# Minibinder designs against a CheW-like domain

The target was a CheW-like domain-containing protein from Actinomycetota.

Target sequence: MSSYVTFTVDDGLYGVDVQRVQEALRAHARTRVPLAPEGVAGLVNLRGQVVLTVDLRPRLGLPPVGEDAQQMMVVVQVGGETVSLLVDEIGDVVDVEPDRVEAPPDTLDPAIRPLIRAACTLDERLLLVLDVDEAAAA

Starting binder sequence: RPPTYRVLEDRGRVRILEDDGNIWREELDDRDRPRLILRPDGEEIEVRRTGRRYRVRWRPLSELQ

In silico complex, binder last:
Amino acid sequence: MSSYVTFTVDDGLYGVDVQRVQEALRAHARTRVPLAPEGVAGLVNLRGQVVLTVDLRPRLGLPPVGEDAQQMMVVVQVGGETVSLLVDEIGDVVDVEPDRVEAPPDTLDPAIRPLIRAACTLDERLLLVLDVDEAAAA
Amino acid sequence: RPPTYRVLEDRGRVRILEDDGNIWREELDDRDRPRLILRPDGEEIEVRRTGRRYRVRWRPLSELQ
């Protein structure tokens, strides 16, 4: 079994290996970092831990929304560090048989294909599994 | 994209930047790689790019003395 924490960004459904996820919560206000690209949403303090926040919208070719939008954070482990991923809505945790995990579809936008390491067809829609290391890269 | 910060002081290898009310110190190391330093109450936060990732470190200011 492969288990994923799922979430949405715009109309897309994405997932991250549950073993990489520390928590998911409503987004906190961010401190901007000068000189950083648009995909770096800023710093957030999570119970005394200062965590870099990456906005998945620009990474997926989408415009960011303002802090007035009620976005969510998926807090993940990347290379021994903690990173927060800014997403639109949190979905269910899903379990998928490993033989149902497929290569990303050929129809993916080439700009986002490097961020997607796998795809899974669920009953109602396609789940795109993020490459967390690539998603967290600037 | 236009920068969201302004430069308050530029001494070559060190710049002082203001962004959204926060005062940052940008320092270049001996290989001209920048690190950004913010000192909120009682602590120091360092942000630097290592390869393709931004890494954050923090420590209490009491440990710097």

All structures and changes in binding described here were predicted, and none was measured.

1. With E43L, in the binder's fifth strand, predicted affinity rose sharply over the starting design. The glutamate had made no consistent contact, whereas the leucine grazed target N45 and V50. Such light contact hardly explained the gain, so removing a charge beside a nonpolar surface may also have helped. This design became the baseline.

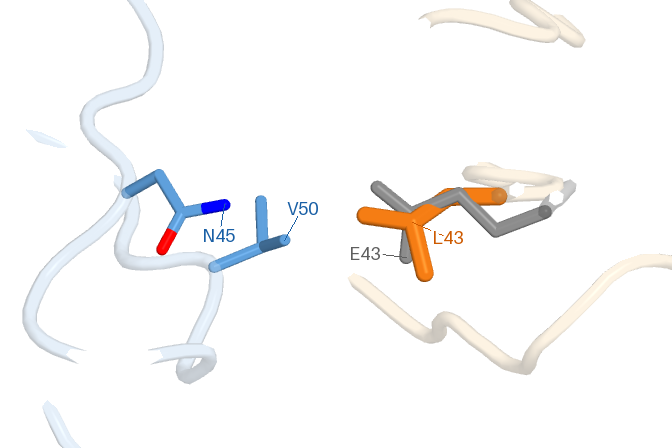
E43L is shown with the old side chain in gray, the new one in orange, and target N45 and V50 in blue. The close-ups each come from a single predicted structure, whose polar contacts are dashed; the text counts only contacts that most of the models share.

2. The loop mutation D20E was computed to be strongly unfavorable. The aspartate had rested against target R32, but with glutamate the binder could not be placed reliably. Since the charge was unchanged, the extra length was the likely difficulty.

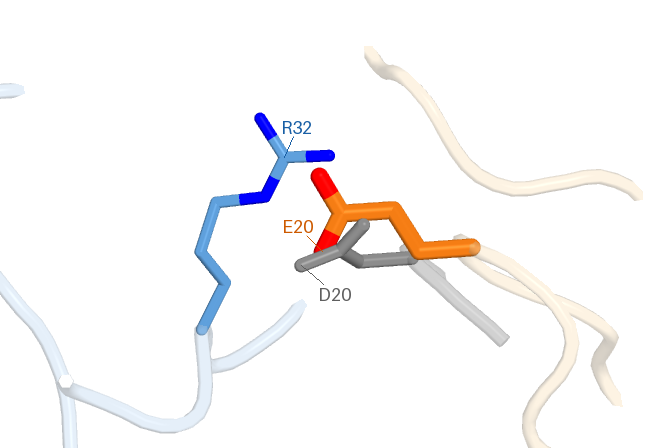
D20E is overlaid on the baseline pose beside target R32.

3. The modelled interface deteriorated badly with R52M. This loop arginine, although near target R59, had formed a salt bridge with target E134, packed against A137 and shared a backbone hydrogen bond with A138. Methionine only brushed A138, and binder Y54 lost contact with target V40 and A138. The arginine appeared to secure this region to the target's C-terminal end.

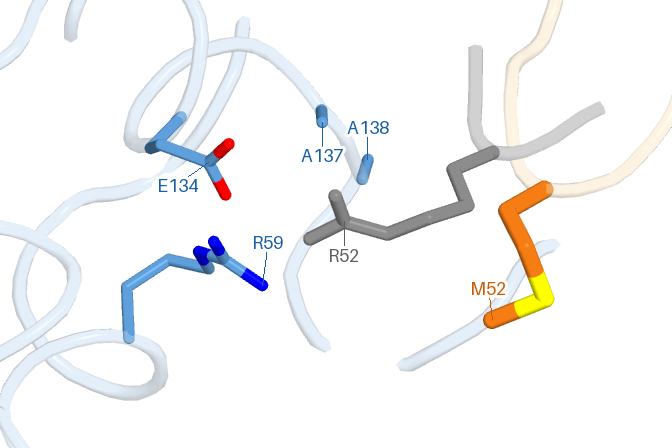
R52M is shown with target R59, E134, A137 and A138.

4. Y54F, in the sixth strand, left predicted affinity about the same. Phenylalanine kept the tyrosine's contacts with target A36, P37, V40, L52 and A138, suggesting that the hydroxyl was dispensable. Binder E26 gained packing against target L35, and binder R49 a hydrogen bond to the backbone of target A138, without net benefit. The baseline kept tyrosine.

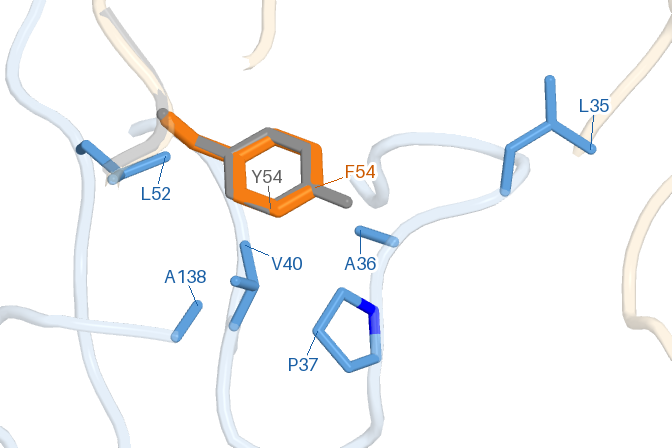
Y54F is shown among target L35, A36, P37, V40, L52 and A138.

5. R53A/R57L made the design far less likely to bind, by the model. Both sixth-strand arginines had formed salt bridges with target E81, and binder R53 had also lain against target A136 and A137. No dependable binding arrangement remained. Lost charge pairing was a plausible cause, but the two mutations could not be judged separately.

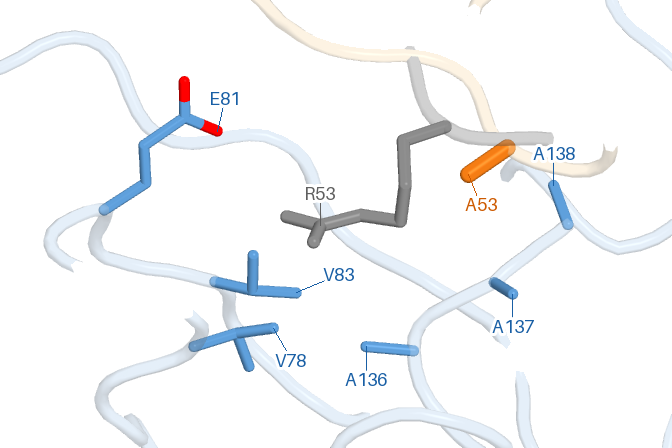
R53A is shown with target V78, E81, V83 and A136 to A138.

6. V47F, in the fifth strand, was expected to give a much weaker binder. The valine had packed against target L43, and with phenylalanine the binder's placement became uncertain. The ring probably needed more room than this site offered.

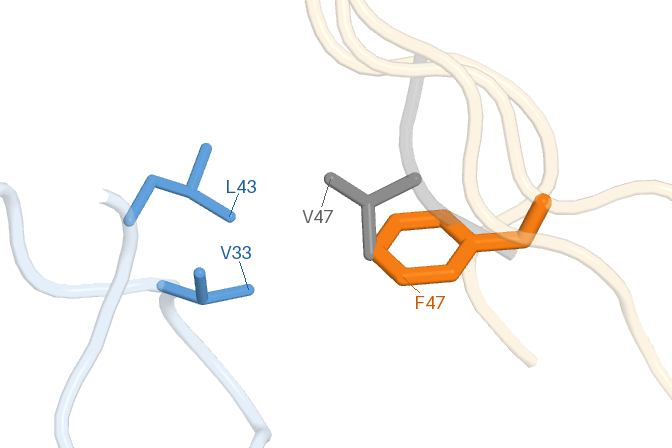
V47F is overlaid on the baseline pose near target V33 and L43.

7. Predicted affinity fell steeply with D19A/V56M. Binder D19, in the second strand, had paired with target R32 and touched P34, while binder V56, in the sixth, had sat against target L43, V50 and L52. The model found no convincing complex, perhaps because of the lost salt bridge, the longer methionine, or both.

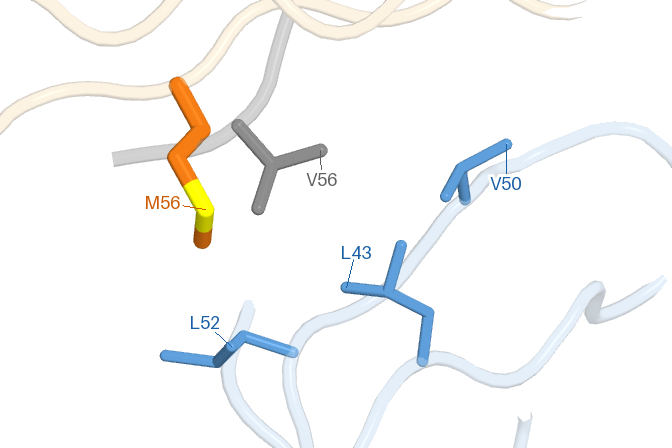
V56M is overlaid on the baseline pose with target L43, V50 and L52.

8. R1M/R53A was computed to be highly unfavorable. Binder R1, at the N-terminus, had only skimmed target E38, whereas binder R53 had engaged target E81, A136 and A137. The binding mode was unresolved, as in design 5. This cast suspicion on the shared R53A, although it was never tested alone.

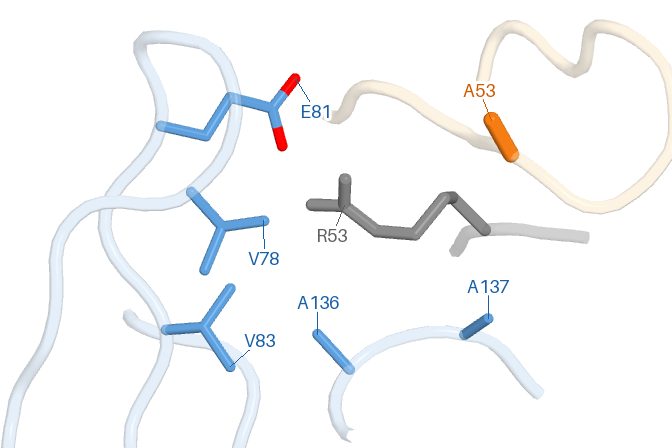
R53A is overlaid on the baseline pose near target V78, E81, V83, A136 and A137.

9. With L38V, in the fourth strand, the modelled interface deteriorated markedly. The shorter valine lost the leucine's faint contact with target T31, and the binder shifted. Binder T4, P34 and I37 gained contacts with target R32, L35 and V33, respectively, but binder D19 and L36 left target P34, and binder D20 left target R32. The rearrangement probably mattered more than the local loss.

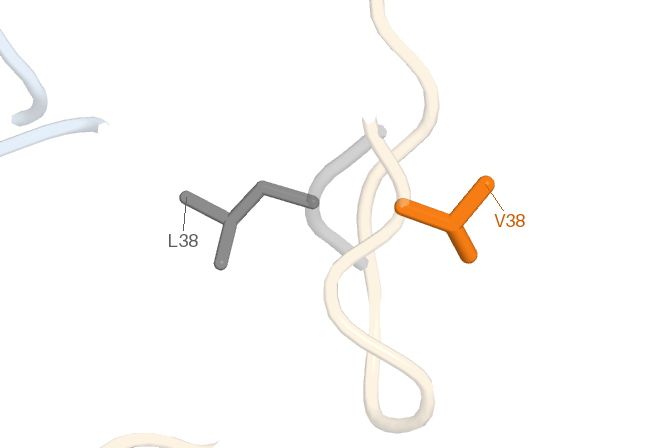
L38V is shown with the earlier binder overlaid on the new pose.

10. P40K, also in the fourth strand, raised predicted affinity. Proline had made no lasting contact, while lysine formed a hydrogen bond to target T31. A long side chain ending in a hydrogen-bond donor seemed to suit this polar spot. The mutation joined E43L in the baseline.

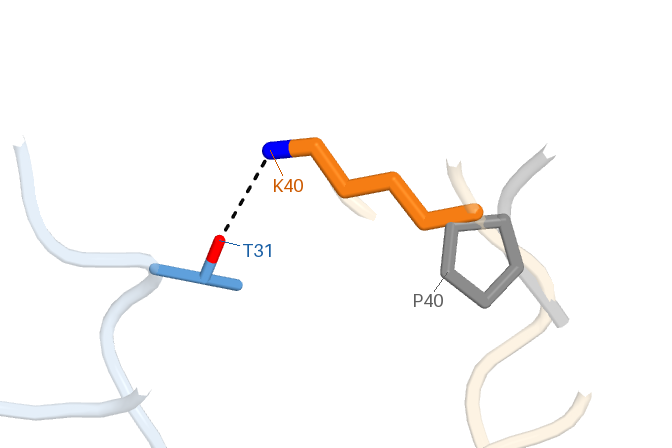
P40K is shown beside target T31.

11. The W24V/V56L design was expected to bind much more weakly. In the third strand, tryptophan had covered target V33 and P34, but valine reached only P34. Leucine at binder position 56 kept target L43 and V50 but traded L52 for V51. Although binder I45 gained target L43, binder T4 lost target R32, and binder Y5 and L17 lost target P34. Either change in size could have loosened the fit.

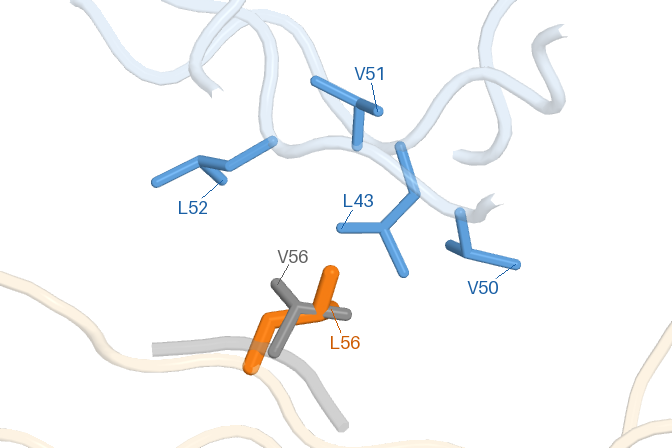
V56L is shown with target L43, V50, V51 and L52.

12. W24L alone caused a large fall in predicted affinity. Without the tryptophan against target V33 and P34, the model could not settle on a complex. Leucine is also nonpolar, so the broad, flat ring, a common partner for proline, was probably what the site needed.

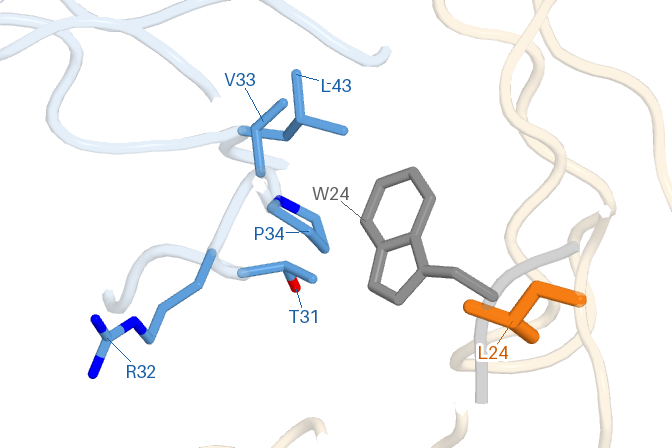
W24L is shown with target T31 to P34 and L43.

13. The loop mutation T4P was computed to be roughly neutral. Proline kept the packing against target R32, and the backbone at this position gained a hydrogen bond to it. Binder L17 and R55 also picked up packing against target L35 and E81, respectively. The added contacts brought no evident benefit, and the mutation was not retained.

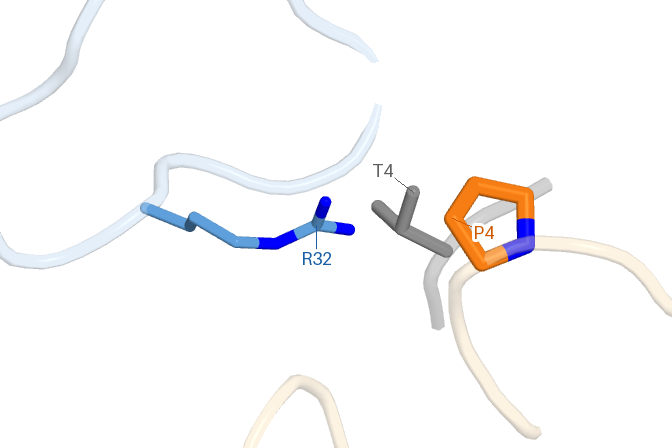
T4P is shown next to target R32.

14. With R53K, the design was about as likely to bind as the baseline, by the model. The arginine had lain against target V78, A136 and A137, whereas lysine made no persistent contact. That packing therefore seemed expendable. Retained positive charge might explain the contrast with the two designs containing R53A. Arginine stayed in the baseline.

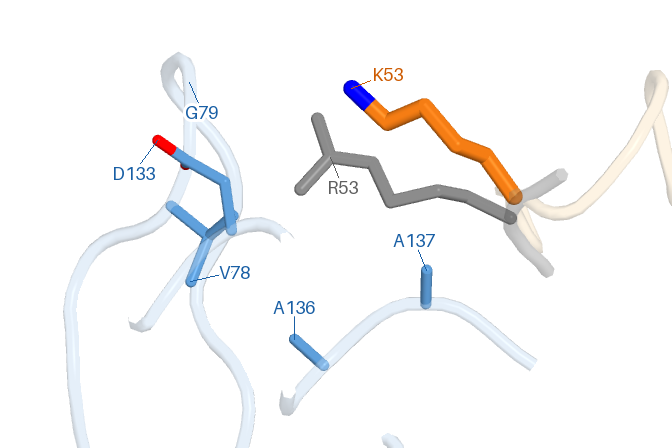
R53K is shown with target V78, G79, D133, A136 and A137.

15. Y5F/R15T lowered predicted affinity substantially. The loop tyrosine had contacted target P34 and L35, but phenylalanine held only L35, and the second-strand threonine lost the arginine's slight contact with target L35. Binder I16 and E18 moved onto target P34, with E18 also pairing with target R32, while binder T4 lost target R32 and binder L17 lost target P34. The reorganized fit was apparently poorer, though neither mutation could be singled out.

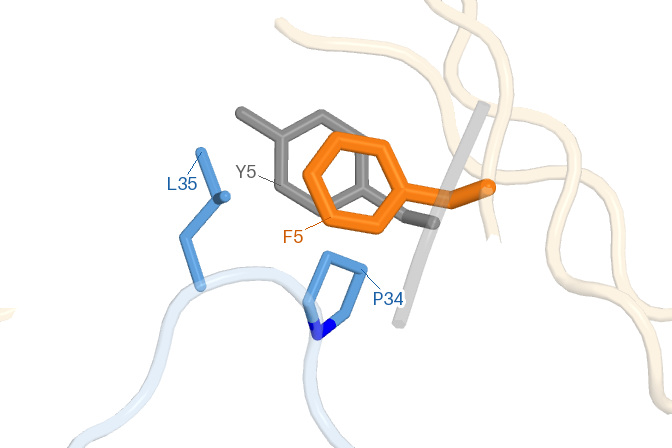
Y5F is shown beside target P34 and L35.

16. The modelled interface deteriorated severely with K40N/V56T. Asparagine scarcely reached target T31 and lost the hydrogen bond, while threonine kept target L52 but lost L43 and V50. Threonine resembles valine in shape, so its hydroxyl may have been ill suited to this nonpolar patch, although the lost hydrogen bond could also have contributed.

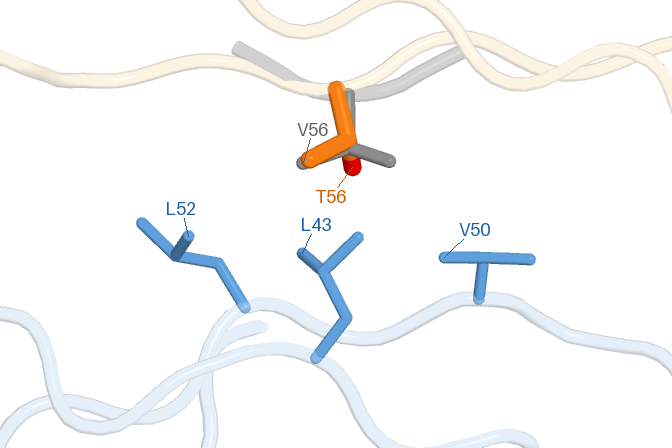
V56T is shown with target L43, V50 and L52.

17. W24I/W58L was computed to be very unfavorable. Binder W24 had covered target V33 and P34, and binder W58, in the sixth strand, had hydrogen-bonded to the backbone of target G48 while resting on Q49 and V50. No reliable complex emerged without them. Because replacing W24 alone had been costly in design 12, the importance of W58 remained open.

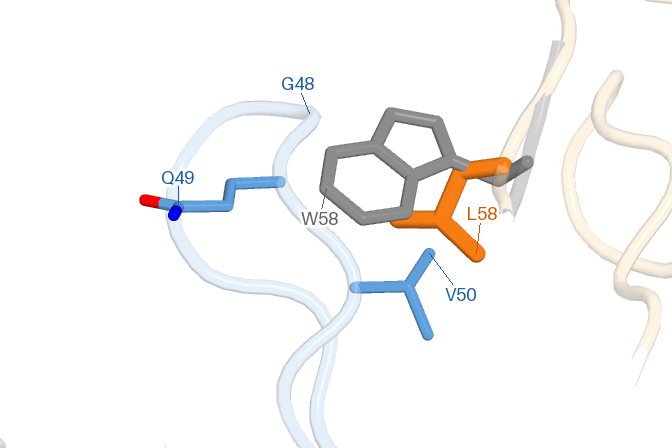
W58L is overlaid on the baseline pose with target G48, Q49 and V50.

18. With E26Q/Y54I, the modelled interface improved. The third-strand glutamine touched target L35 more lightly than glutamate had, and isoleucine kept target P37, L52 and A138 while giving up A36 and V40. Binder V47 and R53 also lost packing against target L43 and A137, respectively. These contacts did not explain the gain, which might have come from removing a charge beside target L35 or from a better fit of isoleucine. Both mutations were kept.

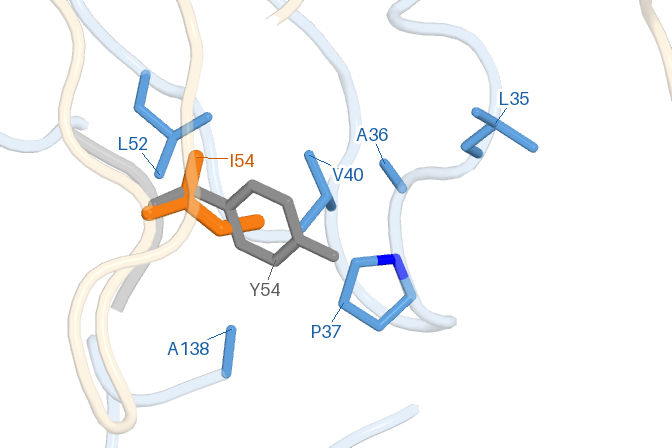
Y54I is shown among target L35, A36, P37, V40, L52 and A138.

The best design overall was design 18, which carried E26Q/P40K/E43L/Y54I. Its interface was modelled with confidence, and it was expected to be a much stronger binder than the starting design.

Final binder sequence: RPPTYRVLEDRGRVRILEDDGNIWRQELDDRDRPRLILRKDGLEIEVRRTGRRIRVRWRPLSELQ

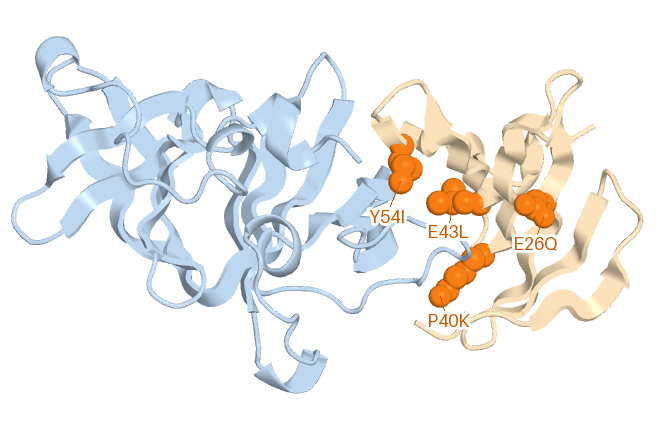
The final complex is shown with the target in pale blue, the binder in pale orange, and side chains that differ from the start as orange spheres.

Along the target loop from T31 to L35, the predictions favored aromatic and aliphatic cover flanked by polar partners. Binder W24, Y5, L17 and L36 gathered around target P34, aspartates at binder positions 19 and 20 met target R32, and lysine at 40 reached target T31.

On the nonpolar surface formed by target P37, L43, V50 and L52, they favored valine at binder position 56 and a hydrophobic residue at 54, where tyrosine and phenylalanine were equivalent and isoleucine did best in combination with Q26. Binder I45 and W58 covered target V50, and leucine was preferred to glutamate nearby at binder position 43. Toward the acidic target residues E134, D133 and E81, the predictions favored positive side chains at binder positions 52, 53 and 55, with lysine tolerated at 53.

The single changes to avoid, by the model, were enlarging binder D20 or V47, shrinking W24 or L38, and replacing R52 with an uncharged methionine. Replacing binder V56 or removing the charge at 53 also looked risky, although that evidence came only from paired mutations.